A single tyrosine stands among the helical residues that line our binding site on chorismate mutase from Alphaproteobacteria, and facing that site is a nanobody. Every structure here is modelled, and every effect on binding is a computed judgement of the interface, never a measurement.

The target: MNTQTRPGITPPESCQTMQEVREGVDALDRELVALIAQRARYMEAAARIKPSRDVVRDEWRINDVISKVSAEAKSHGLAVEIAEPVWRELVERSIAYEFSVWDATREV

The starting nanobody, numbered sequentially along its chain: QVQLVESGGGSVQAGGSLRLSCAASGSTDGINSYGWYRQAPGKQRELVAAILAGGNTIYADFVKGRFTISRDNAKNTVYLQMNSLKPEDTAVYYCKALKLIRGYIGGYESYWGQGTQVTVSS

Predicted structure:
């Protein structure tokens, strides 16, 4: 994600109206959705590669992801109390999606 | 709860085209995805194509590029457009619907159609 000023969007420190704030948030949310969609394509790849249904959910990997996200949040000045619950939900929904892909592409 | 009925099968010469349809009826709320599978005599049933909840598609390596899966949610119908057919595509083609069981992660049920015969002559 580019950290440069976005064209036509008022940076957070320069916002003087709620319209400017909302336009900035809406622009970021569009980028976030696109990245989450790309992340979901890796769940599709994981479903393709995994040899059995019982390895779709991996508790070790869930904890690993949360640890890495928490460290990344700290490095960017994002409060962990925002990042951690958001990523836990994203991970759980991603696992549910991966199950659906695994099941959709196999007989069982 | 969910009934799937395939149609559009038949006989065609190599290089020809067929369009398969699969109509879902009954308790169709909660259908997450559809897939097409095929089974040739003496072989295991194998995936041909799937269309996922978000609209993304997956194709088996052997059919990618020749077949296109699509769905019409208003009609609860999934299609398989099959082009450039080869004799090795001869099989019974089955429709599958994956339905989400509300209230728990990974709780899906599969429903299968009865199959439609596709025969490709050389």
């Amino acid at each position: 994600m580019n950290t440069q000023t976005r064209p036509g969007i008022t940076p957070p420190e320069s916002c003087q109206t709620m319209q400017e704030v909302r336009e900035g948030v809406d622009a970021l949310d569009r980028e976030l959705v696109a990245l989450i969609a790309q992340r979901a394509r890796y769940m599709e790849a994981a479903a393709r590669i995994k040899p059995s249904r019982d390895v779709v959910r991996d508790e070790w990997r869930i904890n690993d992801v949360i640890s890495k996200v928490s460290a990344e949040a700290k490095s960017h000045g994002l409060a962990v109390e925002i990042a951690e619950p958001v990523w836990r939900e994203l991970v759980e929904r991603s696992i549910a999606y991966e199950f659906s892909v695994w099941d959709a592409t196999r007989e069982v | 709860q969910v009934q799937l009925v395939e149609s559009g099968g038949g006989s065609v010469q190599a290089g020809g085209s067929l369009r398969l349809s699969c109509a879902a009826s009954g308790s169709t709320d909660g259908i997450n995805s559809y897939g097409w599978y095929r089974q040739a005599p003496g072989k295991q049933r194998e995936l041909v194509a799937a269309i996922l909840a978000g609209g993304n598609t997956i194709y088996a390596d052997f059919v990618k590029g020749r077949f296109t899966i699509s769905r019409d949610n208003a009609k609860n119908t999934v299609y398989l457009q099959m082009n450039s057919l080869k004799p090795e595509d001869t099989a019974v083609y089955y429709c599958k619907a994956l339905k989400l069981i509300r209230g728990y992660i990974g709780g899906y049920e599969s429903y299968w159609g009865q199959g439609t015969q596709v025969t490709v002559s050389s």

Each round makes substitutions in the template, the best design so far.

Do N32L, S33A and N56M improve, impair or maintain binding? They likely impair it greatly. Asn32 and Ser33 in CDR1 only graze the target, but Asn56 in CDR2 hydrogen-bonds to the target's Glu44. Methionine cannot replace that bond, which may be why no reliable pose emerges.

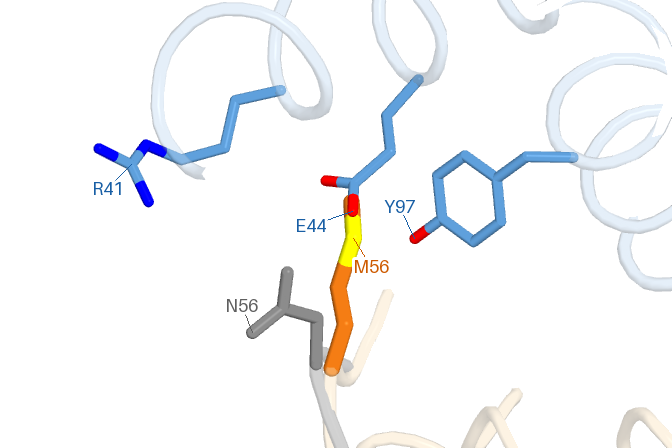
N56M overlaid on the earlier pose near target Arg41, Glu44 and Tyr97, with the old side chain gray, the new orange and the target blue. These views use one predicted model apiece and draw its polar contacts as dashes; the text goes by what most predictions agree on, which may be fewer bonds.

After L52A, N56Q and L98F, does binding go down? Yes, predicted binding drops, and the pose is uncertain. Leu52 in CDR2 rests on the target's Glu44 and Val101, and Leu98 in CDR3 on its Ser100, Asp103 and Ala104. Shrinking one, enlarging the other and lengthening residue 56 could each spoil the fit.

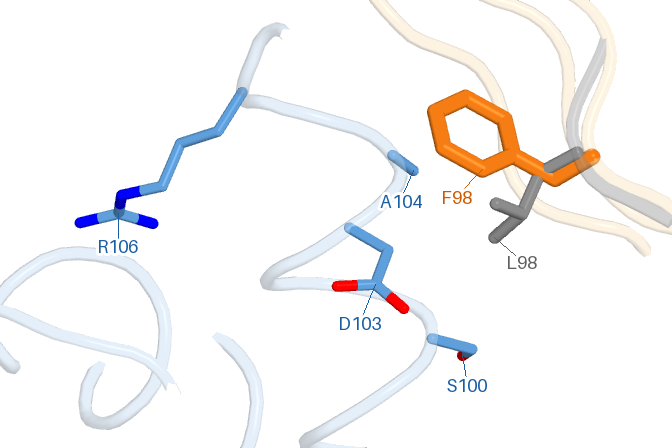
L98F overlaid on the earlier pose, with target Ser100, Asp103, Ala104 and Arg106.

Up, down or flat for L52F, K96S, L98D and Y108L? Far down, the model says, with no dependable pose. In CDR3, Lys96 hydrogen-bonds to the target backbone at Asp103 and Arg106, while Tyr108 covers the target's Phe99 and Ser100. Serine lacks lysine's reach, leucine lacks the ring, and aspartate at 98 would face the like-charged Asp103. We cannot single out a cause.

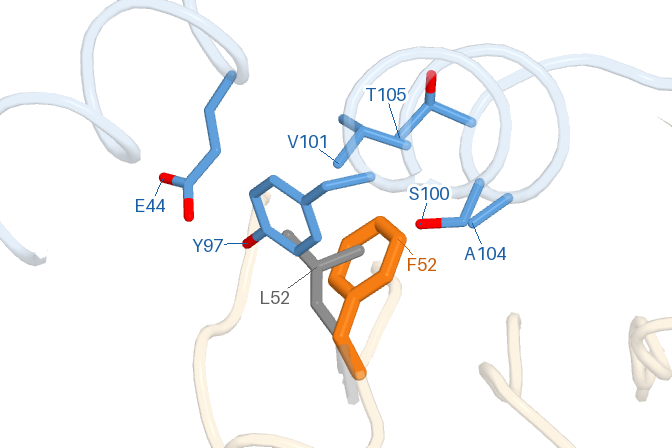
L52F overlaid on the earlier pose, near target Tyr97, Val101 and Ala104.

Is binding diminished by K96D, I105K and Y108S? Yes, sharply in the prediction, and no pose is convincing. Aspartate is ill suited to the backbone oxygens that lysine can bond, and serine gives up the ring at 108. CDR3's Ile105, which brushes the target's Ala96 and Phe99, also becomes charged beside that nonpolar pair.

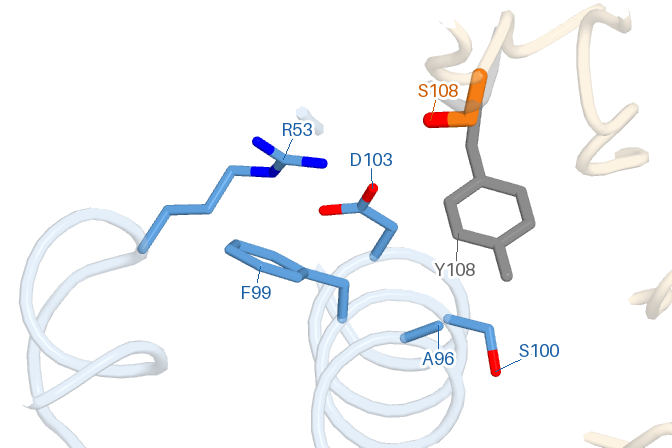
Y108S overlaid on the earlier pose, near target Ala96, Phe99 and Ser100.

What should we expect of L100P, G107E and Y108F relative to the template? Likely improved binding, so this becomes the template. The binder's new Glu107 forms a salt bridge with the target's Arg53, where glycine made no lasting contact. Phe108 loses the hydrogen bond to the target's Ala96 backbone but still covers Phe99 and Ser100, suggesting the hydroxyl is dispensable. Binder residue 100 stays clear of the target.

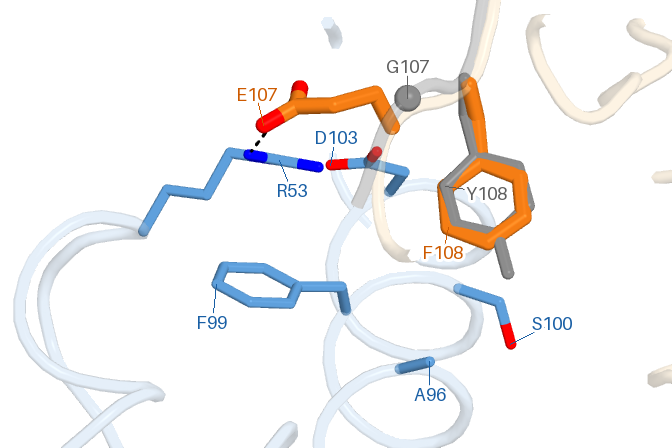
Y108F and G107E, with target Arg53, Phe99 and Ser100.

Would L52W, A53F, K96V and E107W improve, impair or maintain binding? They likely impair it severely, leaving no trustworthy pose. The substitutions remove both the new salt bridge and Lys96's backbone bonds. They also put large rings at 52 and 53, where the binder's alanine just reaches the target's Tyr97, so crowding is possible.

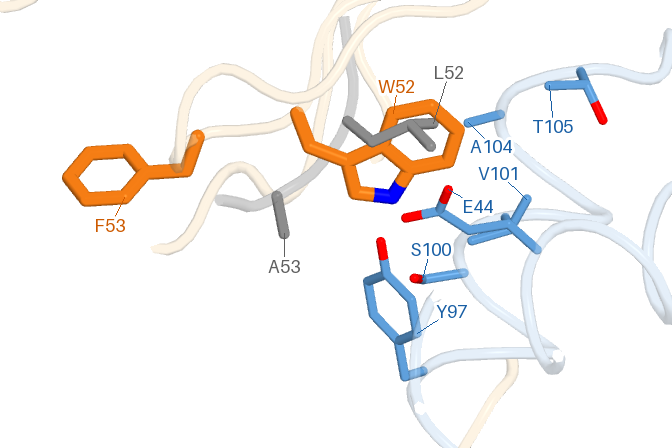
L52W and A53F overlaid on the earlier pose, near target Glu44, Tyr97 and Val101.

With L52F, K99L, Y104K and I105L, does binding fall? No, it is predicted to rise, and all four enter the template. Phe52 keeps leucine's contacts and adds the target's Tyr97, Ala104 and Thr105. Leu105 settles against the target's Glu92, Arg93 and Ala96, where isoleucine made only glancing contact. Binder residues 99 and 104 make no steady contact, while Asn56 and Lys96 gain packing. A fuller fit plausibly explains the gain, and round three's loss looks less like the fault of L52F.

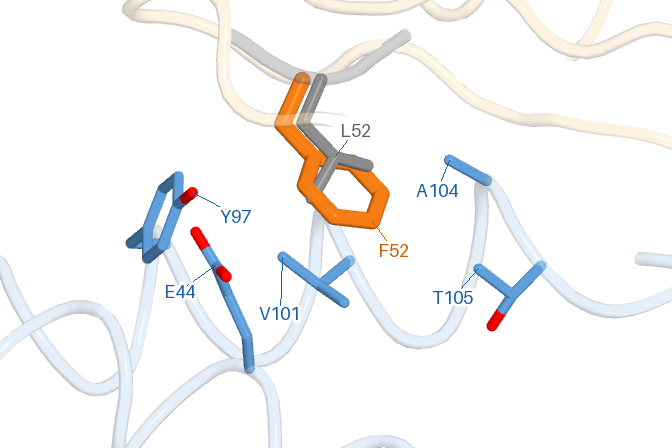
L52F with target Glu44, Tyr97, Val101, Ala104 and Thr105.

Which way do S33I and N56L move binding: up, down or flat? Steeply down in the model, with the pose in doubt. Leucine cannot continue Asn56's hydrogen bond to the target's Glu44, and isoleucine may be too bulky where Ser33 skims the target's Ser100 and Ala104.

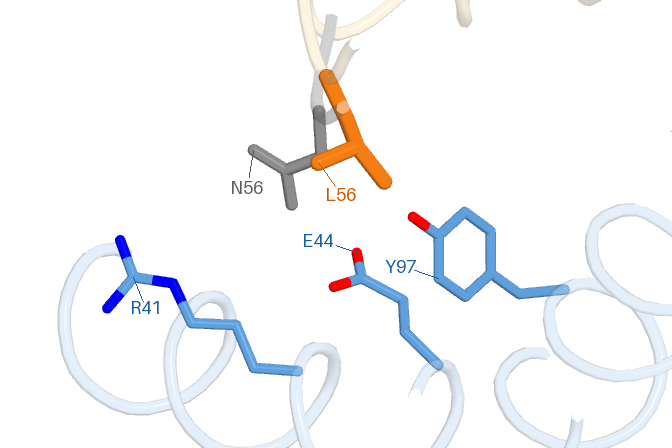
N56L with target Arg41, Glu44 and Tyr97.

Do G35D, F52W and S110T diminish binding? Yes, a large loss is predicted, without a credible pose. Gly35 in CDR1 lies close to the target's Ala104, probably leaving little room for aspartate, and tryptophan may overfill Phe52's place. Threonine retains the hydroxyl that CDR3's Ser110 offers the target's Val108 backbone, so it seems the mildest change.

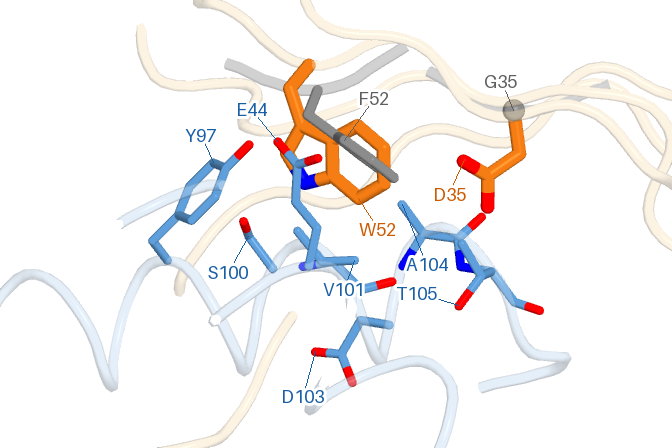
F52W and G35D overlaid on the earlier pose, near target Tyr97, Val101 and Ala104.

How should F52L, L98Y, L105I and F108Q compare with the template? Binding is likely much impaired, and the model settles on no pose. Positions 52 and 105 revert to residues that touched less of the target. Tyrosine also enlarges Leu98, and polar glutamine replaces the ring lying on the target's Phe99.

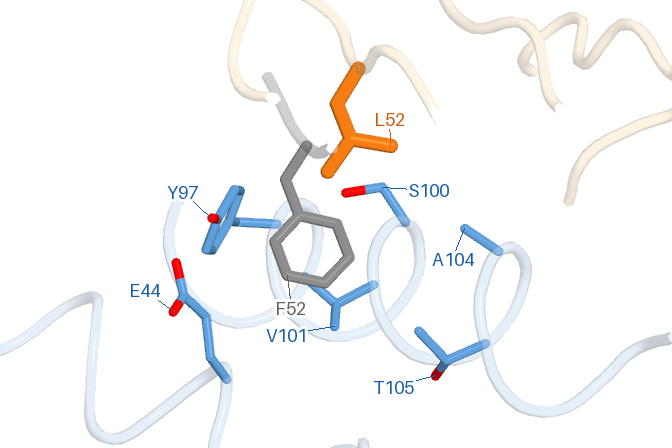
F52L with target Glu44, Tyr97, Val101 and Ala104.

What is your estimate for S33G, L105F and S110G: improved, impaired or maintained? Likely impaired, and heavily. Phe105 shifts from the target's Glu92 and Arg93 toward Ile95 and Phe99, keeping Ala96. Neither glycine holds a contact, so the bond to the target's Val108 backbone disappears. Framework Tyr37 loses its hold on the target's Arg106, and Arg45 its packing on the target's Glu107. Gains elsewhere, including a bond from Asn32 to the target's Ser100, apparently cannot compensate.

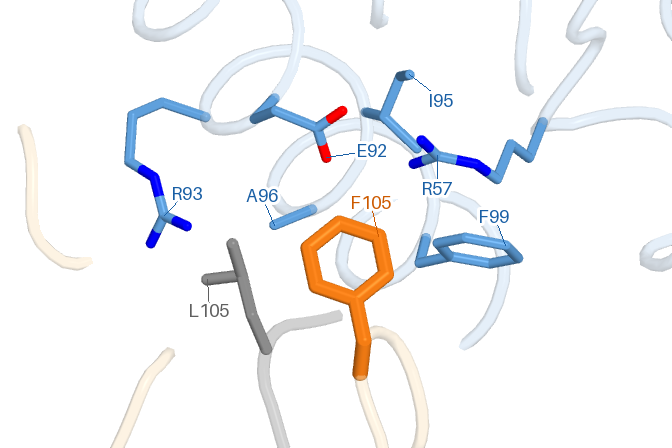
L105F with target Glu92, Arg93, Ile95, Ala96 and Phe99.

Does binding go down after F52Q, L105P, F108L and S110N? Yes, the computed fall is large and the pose unreliable. Both rings that pack on the target are gone, proline may bend CDR3, and asparagine alters the reach of Ser110's hydrogen bond.

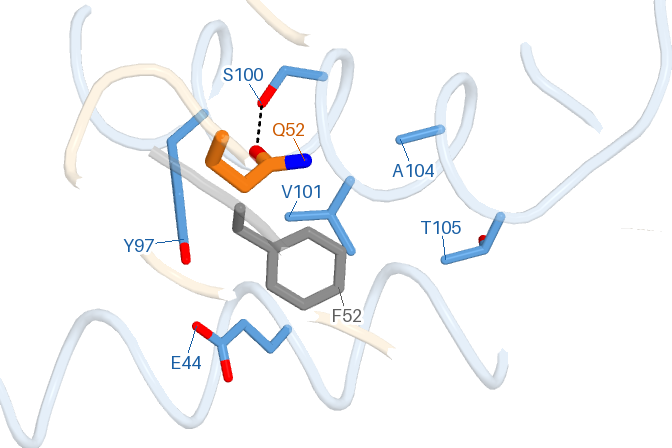
F52Q with target Tyr97, Val101 and Ala104.

For S33L, F52W, L98S and S110F, is it up, down or flat? Down, as modelled. Trp52 hydrogen-bonds to the target's Ser100 and keeps Tyr97 and Val101, but leaves Glu44, Ala104 and Thr105. Ser98 loses leucine's packing, Phe110 trades its backbone bond for contact with the target's Asp103, and Leu33 still only grazes. Despite new contacts elsewhere, Tyr37 and Arg45 lose the same contacts as in round eleven, hinting that Ser110, replaced both times, helps seat that end.

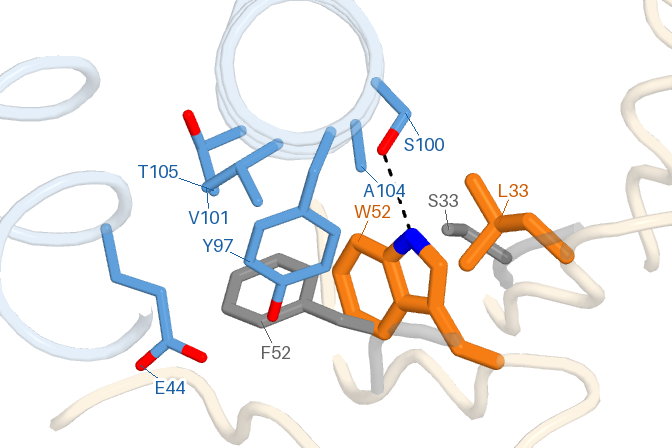
F52W and S33L, with target Tyr97, Ser100, Val101 and Ala104.

Is binding diminished with L105I and G106M? Yes, it is predicted to weaken. Ile105 keeps only the target's Ala96. Met106 preserves glycine's backbone bond to the target's Arg53 and adds packing on Glu92, Ile95, Ala96 and Phe99. The contacts do not readily explain the loss, though CDR3 may need glycine's flexibility.

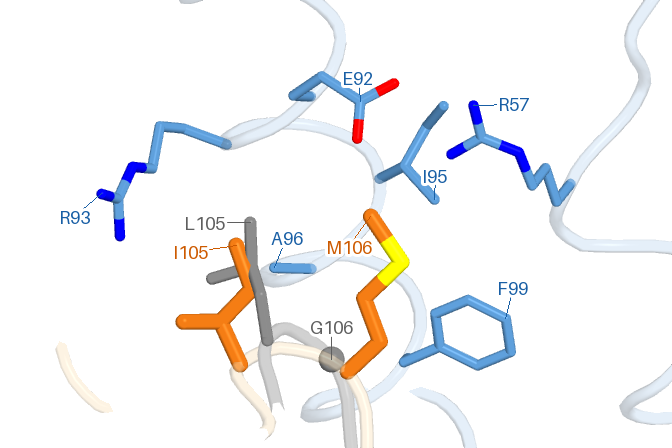
G106M and L105I, with target Glu92, Arg93, Ile95, Ala96 and Phe99.

Where do you expect F52N, N56Y, L105R and F108Q to stand against the template? Likely far below it, with no secure pose. Three nonpolar packing residues turn polar or charged, arginine arriving beside the target's Arg93, and tyrosine may be too long to meet its Glu44 as Asn56 does.

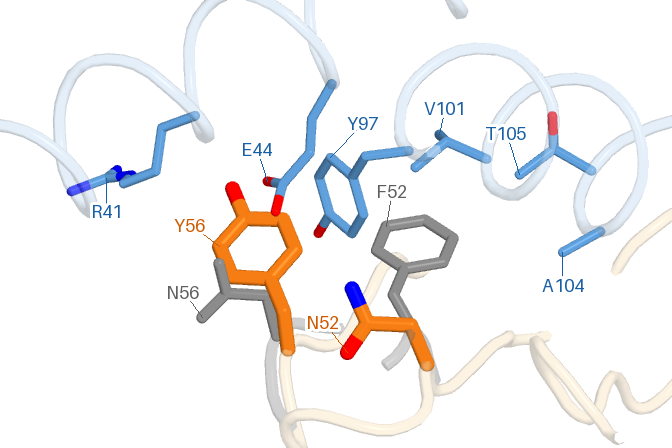
F52N and N56Y overlaid on the earlier pose, near target Arg41, Glu44 and Tyr97.

Will N56T and I58V improve, impair or maintain binding? They likely improve it, and both join the template. Thr56 keeps the hydrogen bond to the target's Glu44 and now packs on Arg41 instead of Glu44. In the same loop, Val58 only brushes the target's Thr105, which isoleucine rested on. A compact hydrogen-bond donor seems to suit position 56, though the two effects are not separated.

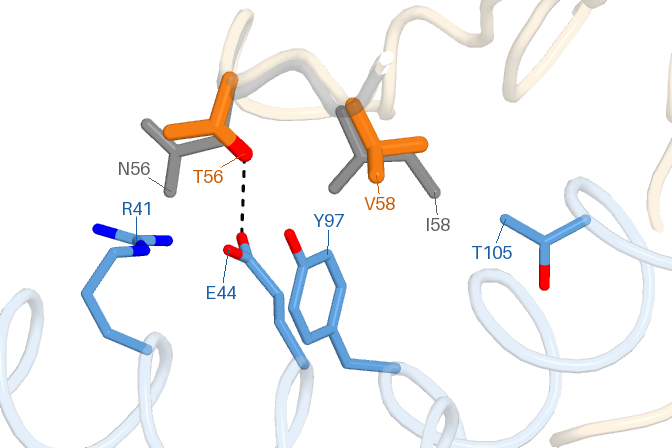
N56T and I58V, with target Arg41, Glu44, Tyr97 and Thr105.

That design is the best overall, with a confidently modelled interface and far better predicted binding than the start. It carries L52F, N56T, I58V, K99L, L100P, Y104K, I105L, G107E and Y108F.

Its sequence: QVQLVESGGGSVQAGGSLRLSCAASGSTDGINSYGWYRQAPGKQRELVAAIFAGGTTVYADFVKGRFTISRDNAKNTVYLQMNSLKPEDTAVYYCKALLPIRGKLGEFESYWGQGTQVTVSS

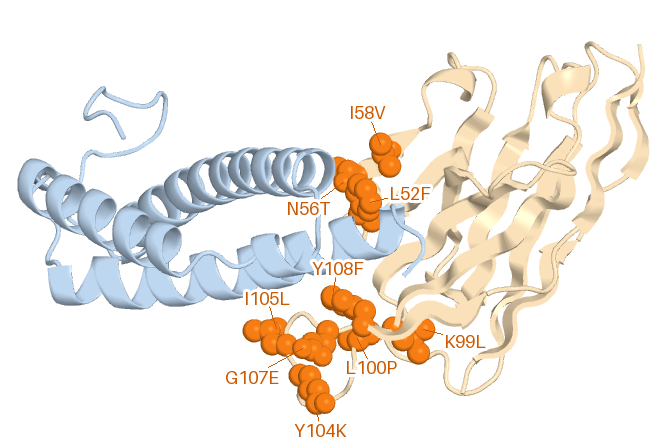
The final complex, target pale blue and binder pale orange, with side chains that differ from the start as orange spheres.

So what does this target want? The predictions favor phenylalanine at binder position 52, spanning the target's Tyr97, Val101 and Ala104, and another at 108 over its Phe99. They favor a short hydrogen-bond donor at 56 for Glu44, leucines at 98 and 105, and glycine at 106 bonding to Arg53. The binder's Glu107 arrives with a gain, but its salt bridge is absent from the final model, where Leu105 packs only on Ala96.

They also favor keeping Lys96, Ser110 and Tyr37, which bond to backbone near the target's C-terminus, with framework Arg45 and Trp112 on its Glu107 and Leu47 on its Thr105. They disfavor tryptophan or polar residues at 52, long or nonpolar ones at 56, and losing the ring at 108. Since substitutions always come in groups, each of these preferences is an inference.